A binder for this site on the DUF503 domain-containing protein from Peptoniphilus has to cover a β-sheet face of mixed chemistry, where aliphatic side chains lie beside hydroxyl groups and a lysine. No binder here has been made or tested, and all structures and binding effects are predictions.

Target sequence: MREYHKRRMKMKRFIVALSFSVRLYMSDSLKDKRRMRQKIATGLKNSFNLSIKETADHELLNYITFTAAYVALDAREGEEFVEKCRRAVEEIALGEGELARYDWDMINYSHEQDF

Starting minibinder, 68 residues: NKLIDEAIDAALEAVKGNSKGIYELERLLKAQPEKAEKIKEAIAPLEGQKDYHLNVIAILKKLLEALQ

Backbone model:
Amino acid sequence: MREYHKRRMKMKRFIVALSFSVRLYMSDSLKDKRRMRQKIATGLKNSFNLSIKETADHELLNYITFTAAYVALDAREGEEFVEKCRRAVEEIALGEGELARYDWDMINYSHEQDF
Amino acid sequence: NKLIDEAIDAALEAVKGNSKGIYELERLLKAQPEKAEKIKEAIAPLEGQKDYHLNVIAILKKLLEALQ
């Protein structure tokens, strides 16, 4: 009787922390900004299992800044997320704005596997 | 660390949203027990999403502790 729980104790984790900003070409109102903000947040949540929130530049009508976190099982999944998420933001904004900044860090959490 | 703190805030907001959704569906379950199976099917993914965001918070809080 025995040893089946050992595998659960050795899980590896990577986390991607991401901050990005979208600049809108023609935003005349807070309503225009809110529409694009919600389009980005909803679109990314539909495509990825991630945590995301607008975290800066709330006073600007034509500039939206998000912070997000994504848990990946390995470095390759994290790298795929970074590339796919960048393309998703660019596609959502296409014709209305551009990705002005895209900063990320991928952090290996799993070096505490043994007690 | 500003990026990690902001990411924690993002995950906390998501936990609040998932928790509100679960609460409202649990109220509906009590009001319409004949639809219990469908309502429970709607609760399950919200619980999964909530667990995901709690894990993000746990990971990021551990990273902040290691930086101190």
């Amino acid at each position: 009787m025995r040893e089946y729980h050992k595998r659960r104790m050795k899980m590896k984790r990577f986390i991607v922390a991401l901050s990005f900003s979208v600049r809108l070409y023609m935003s005349d109102s807070l309503k225009d900004k809110r529409r694009m903000r919600q389009k980005i947040a909803t679109g990314l949540k539909n495509s990825f299992n991630l945590s995301i929130k607008e975290t800066a530049d709330h006073e600007l009508l034509n500039y939206i800044t998000f912070t997000a976190a994504y848990v990946a099982l390995d470095a390759r999944e994290g790298e795929e997320f970074v590339e796919k998420c960048r393309r998703a933001v660019e596609e959502i904004a296409l014709g209305e704005g551009e990705l002005a900044r895209y900063d990320w860090d991928m952090i290996n959490y799993s070096h505490e596997q043994d007690f | 660390n500003k990026l990690i703190d902001e990411a924690i805030d993002a995950a906390l907001e998501a936990v609040k949203g998932n928790s509100k959704g679960i609460y409202e569906l649990e109220r509906l379950l009590k009001a319409q027990p004949e639809k219990a199976e469908k309502i429970k099917e709607a609760i399950a993914p919200l619980e999964g999403q909530k667990d995901y965001h709690l894990n993000v918070i746990a990971i990021l809080k551990k990273l902040l502790e290691a930086l101190q």

Two binder helices meet the sheet. On helix 1, Leu3, Glu6, Ala10 and Glu13 run from target Ala17 and Ser19 across to target Lys53. On helix 2, Tyr52 and His53 form hydrogen bonds, while Ile59, Leu60 and Leu63 cover target Ile15, Ile107 and Tyr109. Each mutant is made from the reference, the best design so far, and compared with it. Mutations are always in the binder.

Here is what Glu6→Arg/Leu60→Phe does to the starting binder: it lowers predicted affinity. Glu6 lies against target Thr55 and Thr67, hydrogen-bonding to the latter, and Leu60 rests on target Ile15. The mutant cannot be placed reliably, so the charge reversal and the larger ring cannot be judged separately. The start remains the reference.

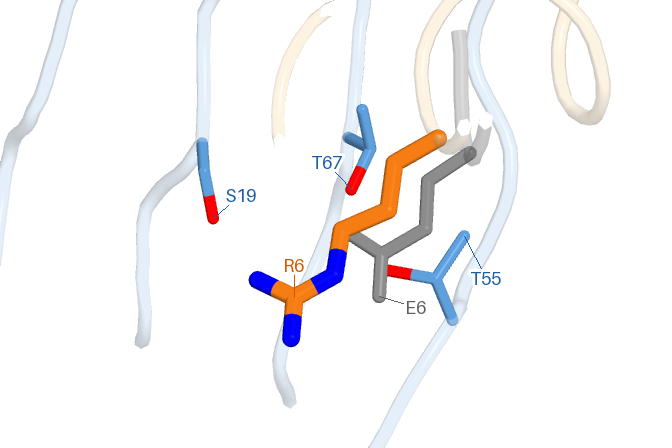
Glu6→Arg beside target Ser19, Thr55 and Thr67, with the old side chain gray, the new one orange and target residues blue. In every panel, a dashed line is a polar contact in that particular model; the text counts only contacts that most of the models share.

Bearing Leu63→Ile, the binder is predicted to bind much more strongly. Leucine contacts target Ile107, whereas isoleucine reaches both Ile107 and Tyr109. Moving the branch toward the backbone preserves size and hydrophobicity, so the gain probably comes from shape. This mutant becomes the reference.

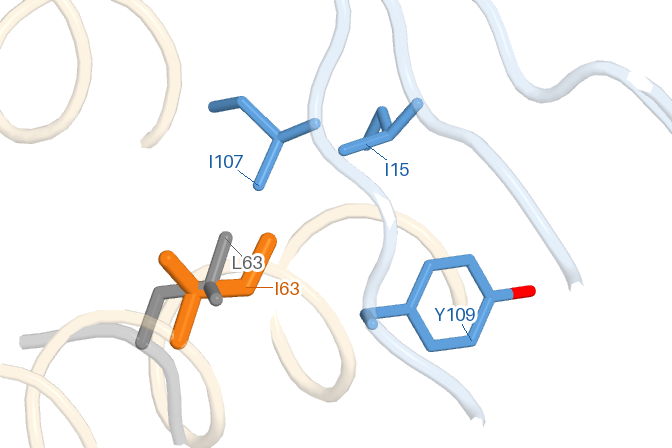
Leu63→Ile with target Ile15, Ile107 and Tyr109.

The binder bearing Ala10→Gln falls far short of the reference in the calculation. The alanine methyl sits against the target strand at Ser51, Ile52 and Lys53. No dependable complex emerges with glutamine, which suggests too little room for a long polar side chain.

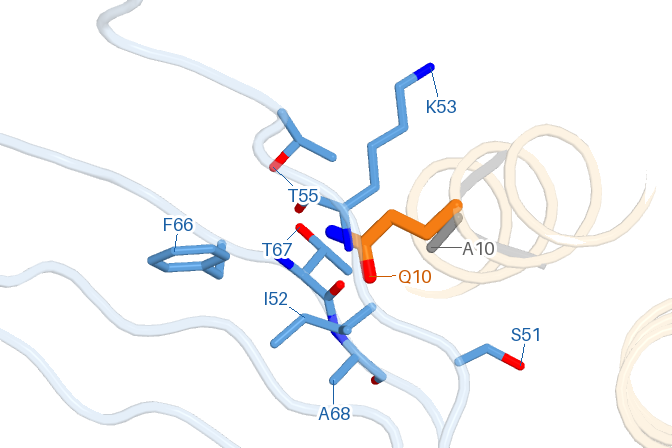
Ala10→Gln laid onto the reference pose, with target Ser51, Ile52, Lys53 and Thr67.

From what the model says, Leu3→Tyr/Ala7→Glu likely diminishes binding. Leu3 covers target Ala17, Leu18 and Ser19, and Ala7 grazes target Thr67, Ala68 and Ala69. The mutant sits differently, with neither new residue in lasting contact. Either the ring's bulk or a carboxylate facing the sheet could be responsible.

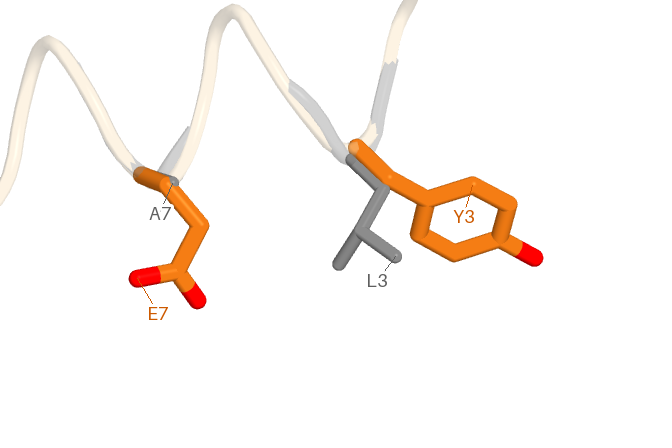
Leu3→Tyr/Ala7→Glu, with the old binder laid onto the new pose.

The modelled interface after Ile4→Leu/Lys62→Ile is plausibly much less stable. Ile4 leans on target Ile107, while Lys62 has no regular partner. Altered branching at position 4 may spoil that packing, but the mutant's placement is uncertain, and replacing the lysine with a hydrophobic residue may also matter.

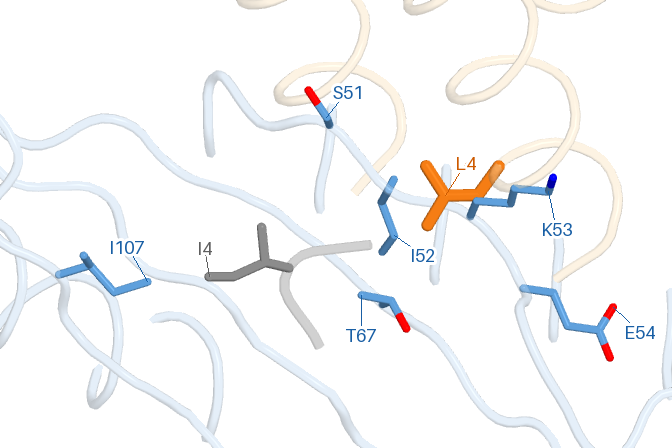
Ile4→Leu laid onto the reference pose, with target residues including Thr67 and Ile107.

Glu13→Tyr/Lys62→His raises this binder's predicted affinity. Glu13 gives up its salt bridge to target Lys53, but tyrosine still lies against that lysine, and binder Asp9 takes over the bridge. His62 brushes target Ser110 and Asp114, where Lys62 had no persistent contact. A ring and a carboxylate together suit lysine's hydrocarbon stem and charged tip, although neither mutation can be credited alone. Both are carried forward.

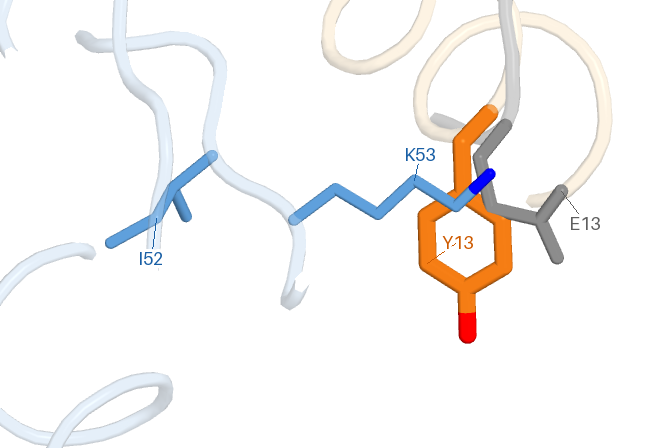
Glu13→Tyr with target Ile52 and Lys53.

With Glu6→Ala/Glu24→Lys, the binder is expected to bind more strongly. Ala6 stays against target Thr55 and Thr67 despite losing the hydrogen bond to Thr67. Position 24 makes no sustained contact before or after. A methyl may be cheaper to bury than a carboxylate, but the shift in overall charge could also contribute. The pair enters the reference.

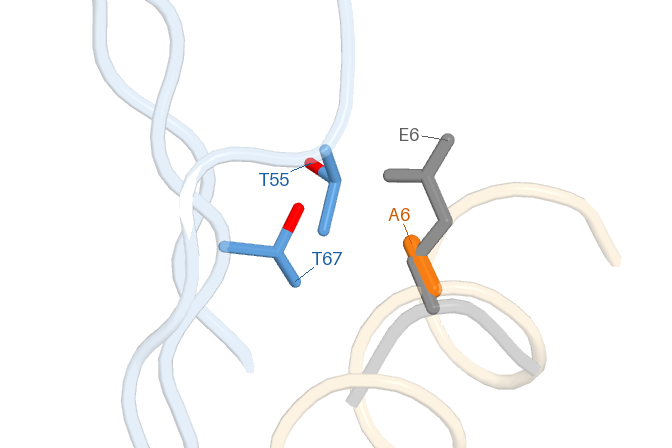
Glu6→Ala with target Thr55 and Thr67.

The binder bearing Ile59→Val underperforms the reference in the prediction. In the current reference, Ile59 spans target Ile15, Val71 and Tyr109. Valine, one carbon shorter, keeps Ile15 and Tyr109 but misses Val71, presumably leaving this hydrophobic patch underfilled.

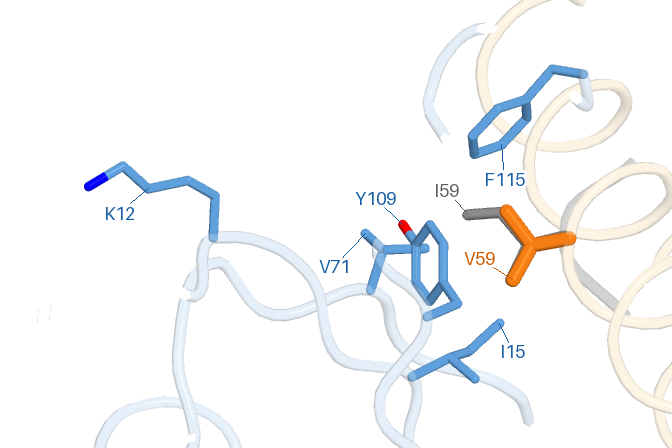
Ile59→Val with target residues including Ile15, Val71 and Tyr109.

According to the model, Asn55→Leu likely diminishes binding sharply. Asn55, on helix 2, has no consistent partner on the target, and the leucine mutant yields no trustworthy arrangement. The contacts do not explain this loss.

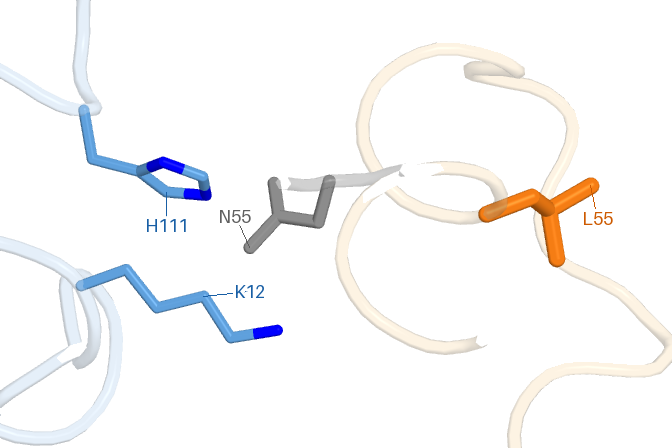
Asn55→Leu laid onto the reference pose, with target Lys12 and His111.

After Ala6→Ile/Ile63→Tyr, the computed interface is plausibly far less stable. In the reference, Ala6 meets target Thr55 and Thr67, and Ile63 now meets only target Ile107. Both replacements add bulk, and the binding mode becomes unclear. Crowding at either position is a reasonable guess.

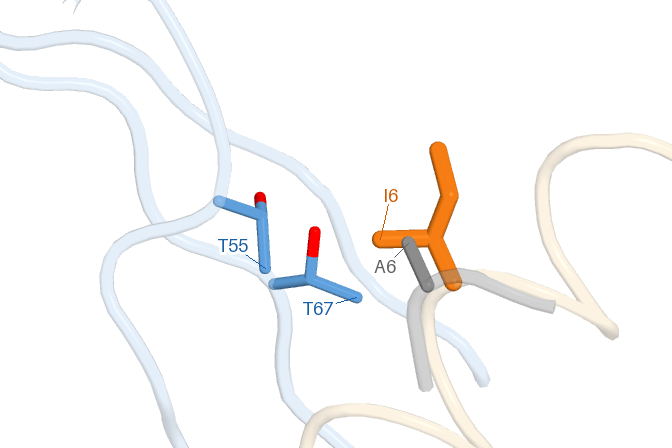
Ala6→Ile with target Thr55 and Thr67.

The effect of Ile59→Thr is a large drop in predicted affinity. Like valine, threonine retains target Ile15 and Tyr109 and loses Val71. The two replacements are similar in shape, so the heavier penalty here probably reflects putting a hydroxyl into hydrophobic surroundings.

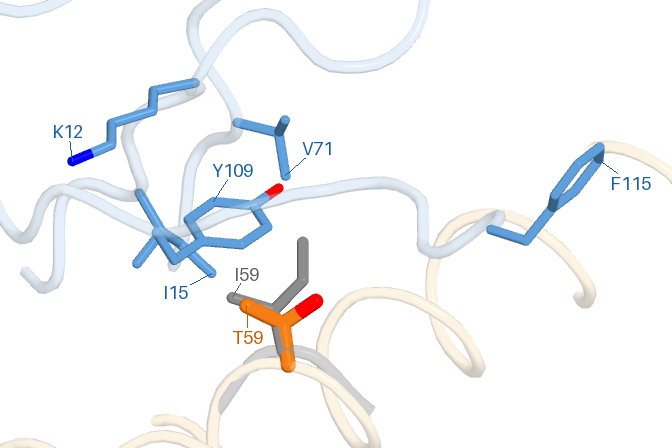
Ile59→Thr with target residues including Ile15, Val71 and Tyr109.

Bearing Tyr52→Arg, the binder is predicted to bind much less strongly. Tyr52 hydrogen-bonds to the backbone of target Asn49 and Val71 and nestles against Asn49, Leu50 and Val71. Arginine keeps only the packing against Asn49, and binder Ile59 also loses touch with target Val71. The rigid phenol appears to supply a combination of surface and hydrogen-bond geometry that flexible arginine cannot.

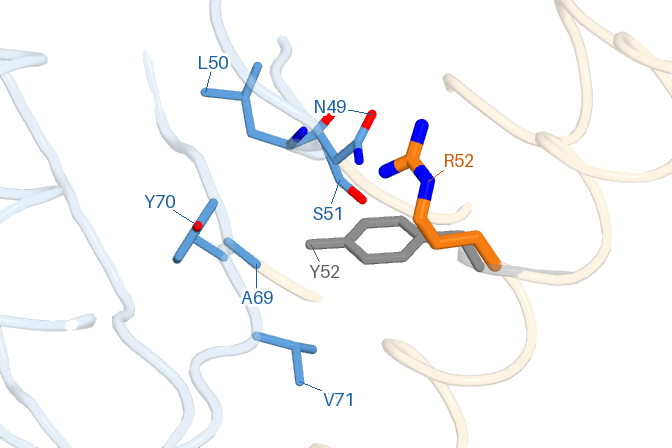
Tyr52→Arg with target residues including Asn49, Leu50 and Val71.

The His53→Ser/Ile63→Met mutant is computed to trail the reference by a wide margin. His53 both touches and hydrogen-bonds to target Ser51, while Ile63 rests on target Ile107. Serine may be too short and methionine too flexible to stand in for them, but there is no reliable structure in which to check either idea.

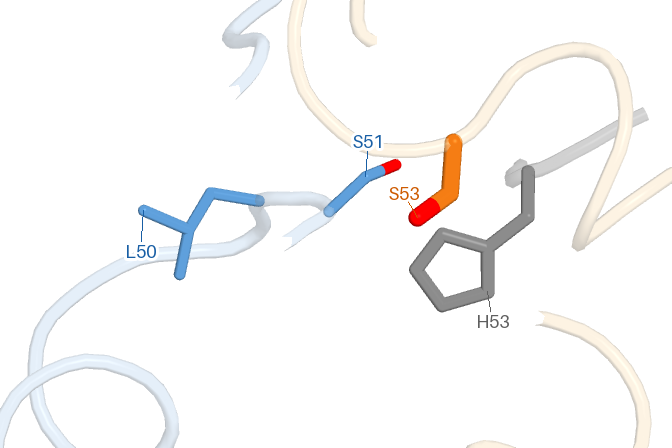
His53→Ser laid onto the reference pose, with target Leu50 and Ser51.

The model indicates that Tyr13→Trp/Val56→Tyr likely weakens binding greatly. Tyr13 lies on target Lys53, and Val56 lightly meets target Ile15, Ser51, Ala69 and Val71. The mutant adopts another orientation in which neither new ring holds a contact. Val56 faces the middle of the site, where tyrosine might wedge the surfaces apart, though the tryptophan could share the blame.

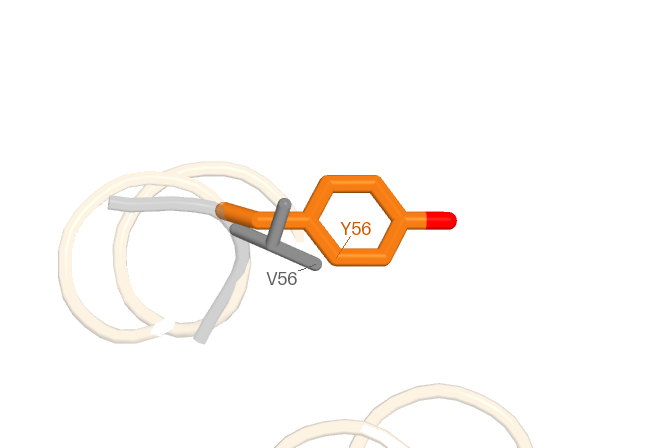
Val56→Tyr, with the old binder laid onto the new pose.

The predicted interface after His53→Val is plausibly much less stable. Valine has no side-chain group that can replace the hydrogen bond to target Ser51, and no well-defined complex results. This single mutation shows that position 53 matters in its own right, perhaps through both the polarity and the flat shape of the imidazole.

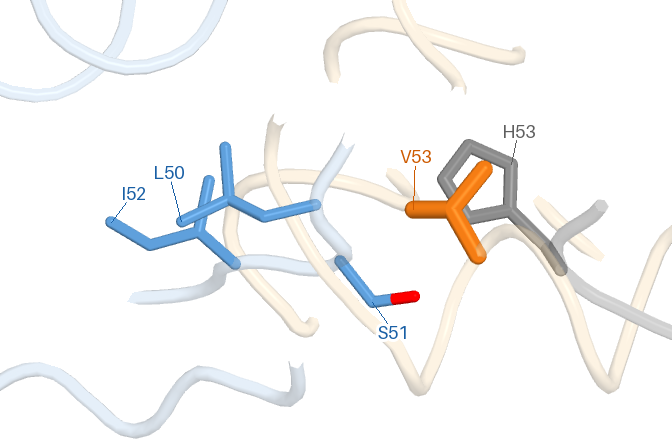
His53→Val laid onto the reference pose, with target Leu50, Ser51 and Ile52.

Leu3→Glu lowers predicted affinity steeply. The packing against target Ala17, Leu18 and Ser19 disappears, the binder shifts, and glutamate finds no stable partner. Together with the earlier mutant containing Tyr3, this suggests that the patch prefers a moderately sized aliphatic group.

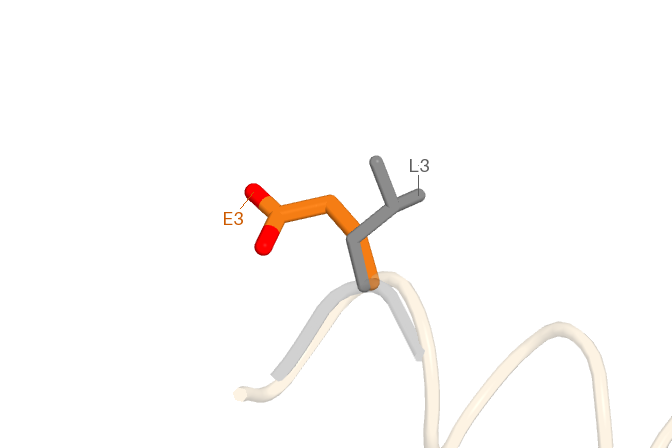
Leu3→Glu, with the old binder laid onto the new pose.

Carrying Ala11→Asn/Val56→Ile, the binder is expected to bind far less strongly. Ala11 only skims target Ser51, and Val56 is in similarly light contact with the sheet. With both enlarged, the binder has no convincing placement. Light contact may not mean spare room, although the two effects cannot be separated.

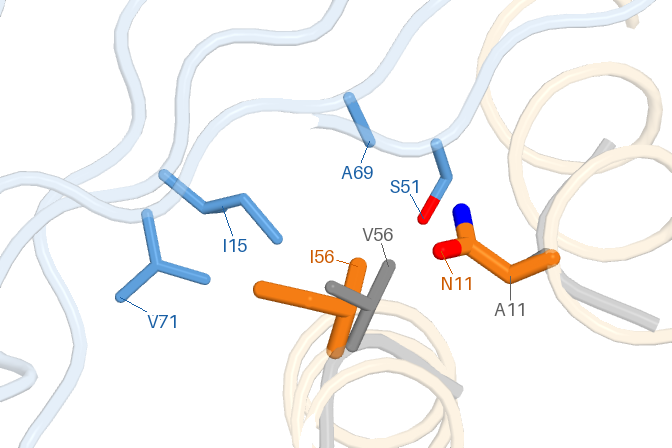
Ala11→Asn/Val56→Ile laid onto the reference pose, with target Ile15, Ser51, Ala69 and Val71.

The binder bearing Tyr13→Glu/His62→Lys underperforms the reference in the model. Both positions return to their starting residues. Glu13 touches target Lys53 without forming a salt bridge, and binder Asp9 loses its own packing and bridge to that lysine. His62, which in this reference contacts and hydrogen-bonds to target Gln113, gives way to a lysine that merely grazes target Phe115. The reversal supports the earlier gain from this pair without showing which member matters more.

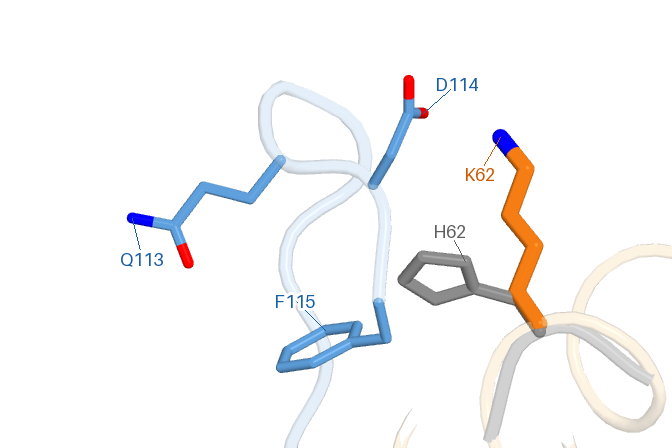
His62→Lys with target Gln113, Asp114 and Phe115.

The best design overall carries Glu6→Ala/Glu13→Tyr/Glu24→Lys/Lys62→His/Leu63→Ile. Its interface is modelled with confidence, and it is predicted to bind far better than the start.

Final sequence: NKLIDAAIDAALYAVKGNSKGIYKLERLLKAQPEKAEKIKEAIAPLEGQKDYHLNVIAILKHILEALQ

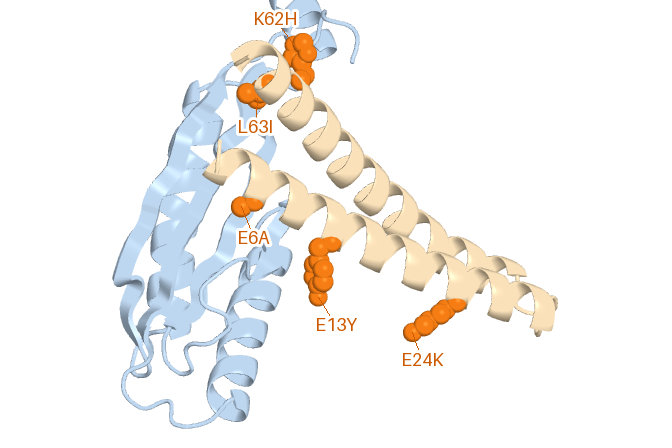
The whole final complex, with the target pale blue, the binder pale orange and side chains that differ from the start as orange spheres.

The predictions favor closely fitted aliphatic side chains over this sheet: binder Leu3 on target Ala17 through Ser19, binder Ile4 and Ile63 on target Ile107, and binder Ile59 and Leu60 around target Ile15. Single mutations give the clearest evidence. Position 63 does much better with isoleucine than leucine, position 59 needs a nonpolar side chain long enough to reach target Val71, and position 10 favors alanine over glutamine.

The favored polar contacts come largely from rings, with binder Tyr52 bonding to the backbone of target Asn49 and Val71, and binder His53 to target Ser51. With support only from paired mutations, the predictions also favor Ala6 against the target threonines, Tyr13 alongside Asp9 at target Lys53, and His62 near target Gln113.

They argue against a carboxylate at binder position 3, a shorter or polar residue at 59, and giving up the rings at 52 and 53. Added bulk at positions 6, 7, 11 and 56 is suspect, though it appears only in double mutants. Leucine at 55 is also disfavored, a reminder that a residue without an evident contact is not necessarily free to change.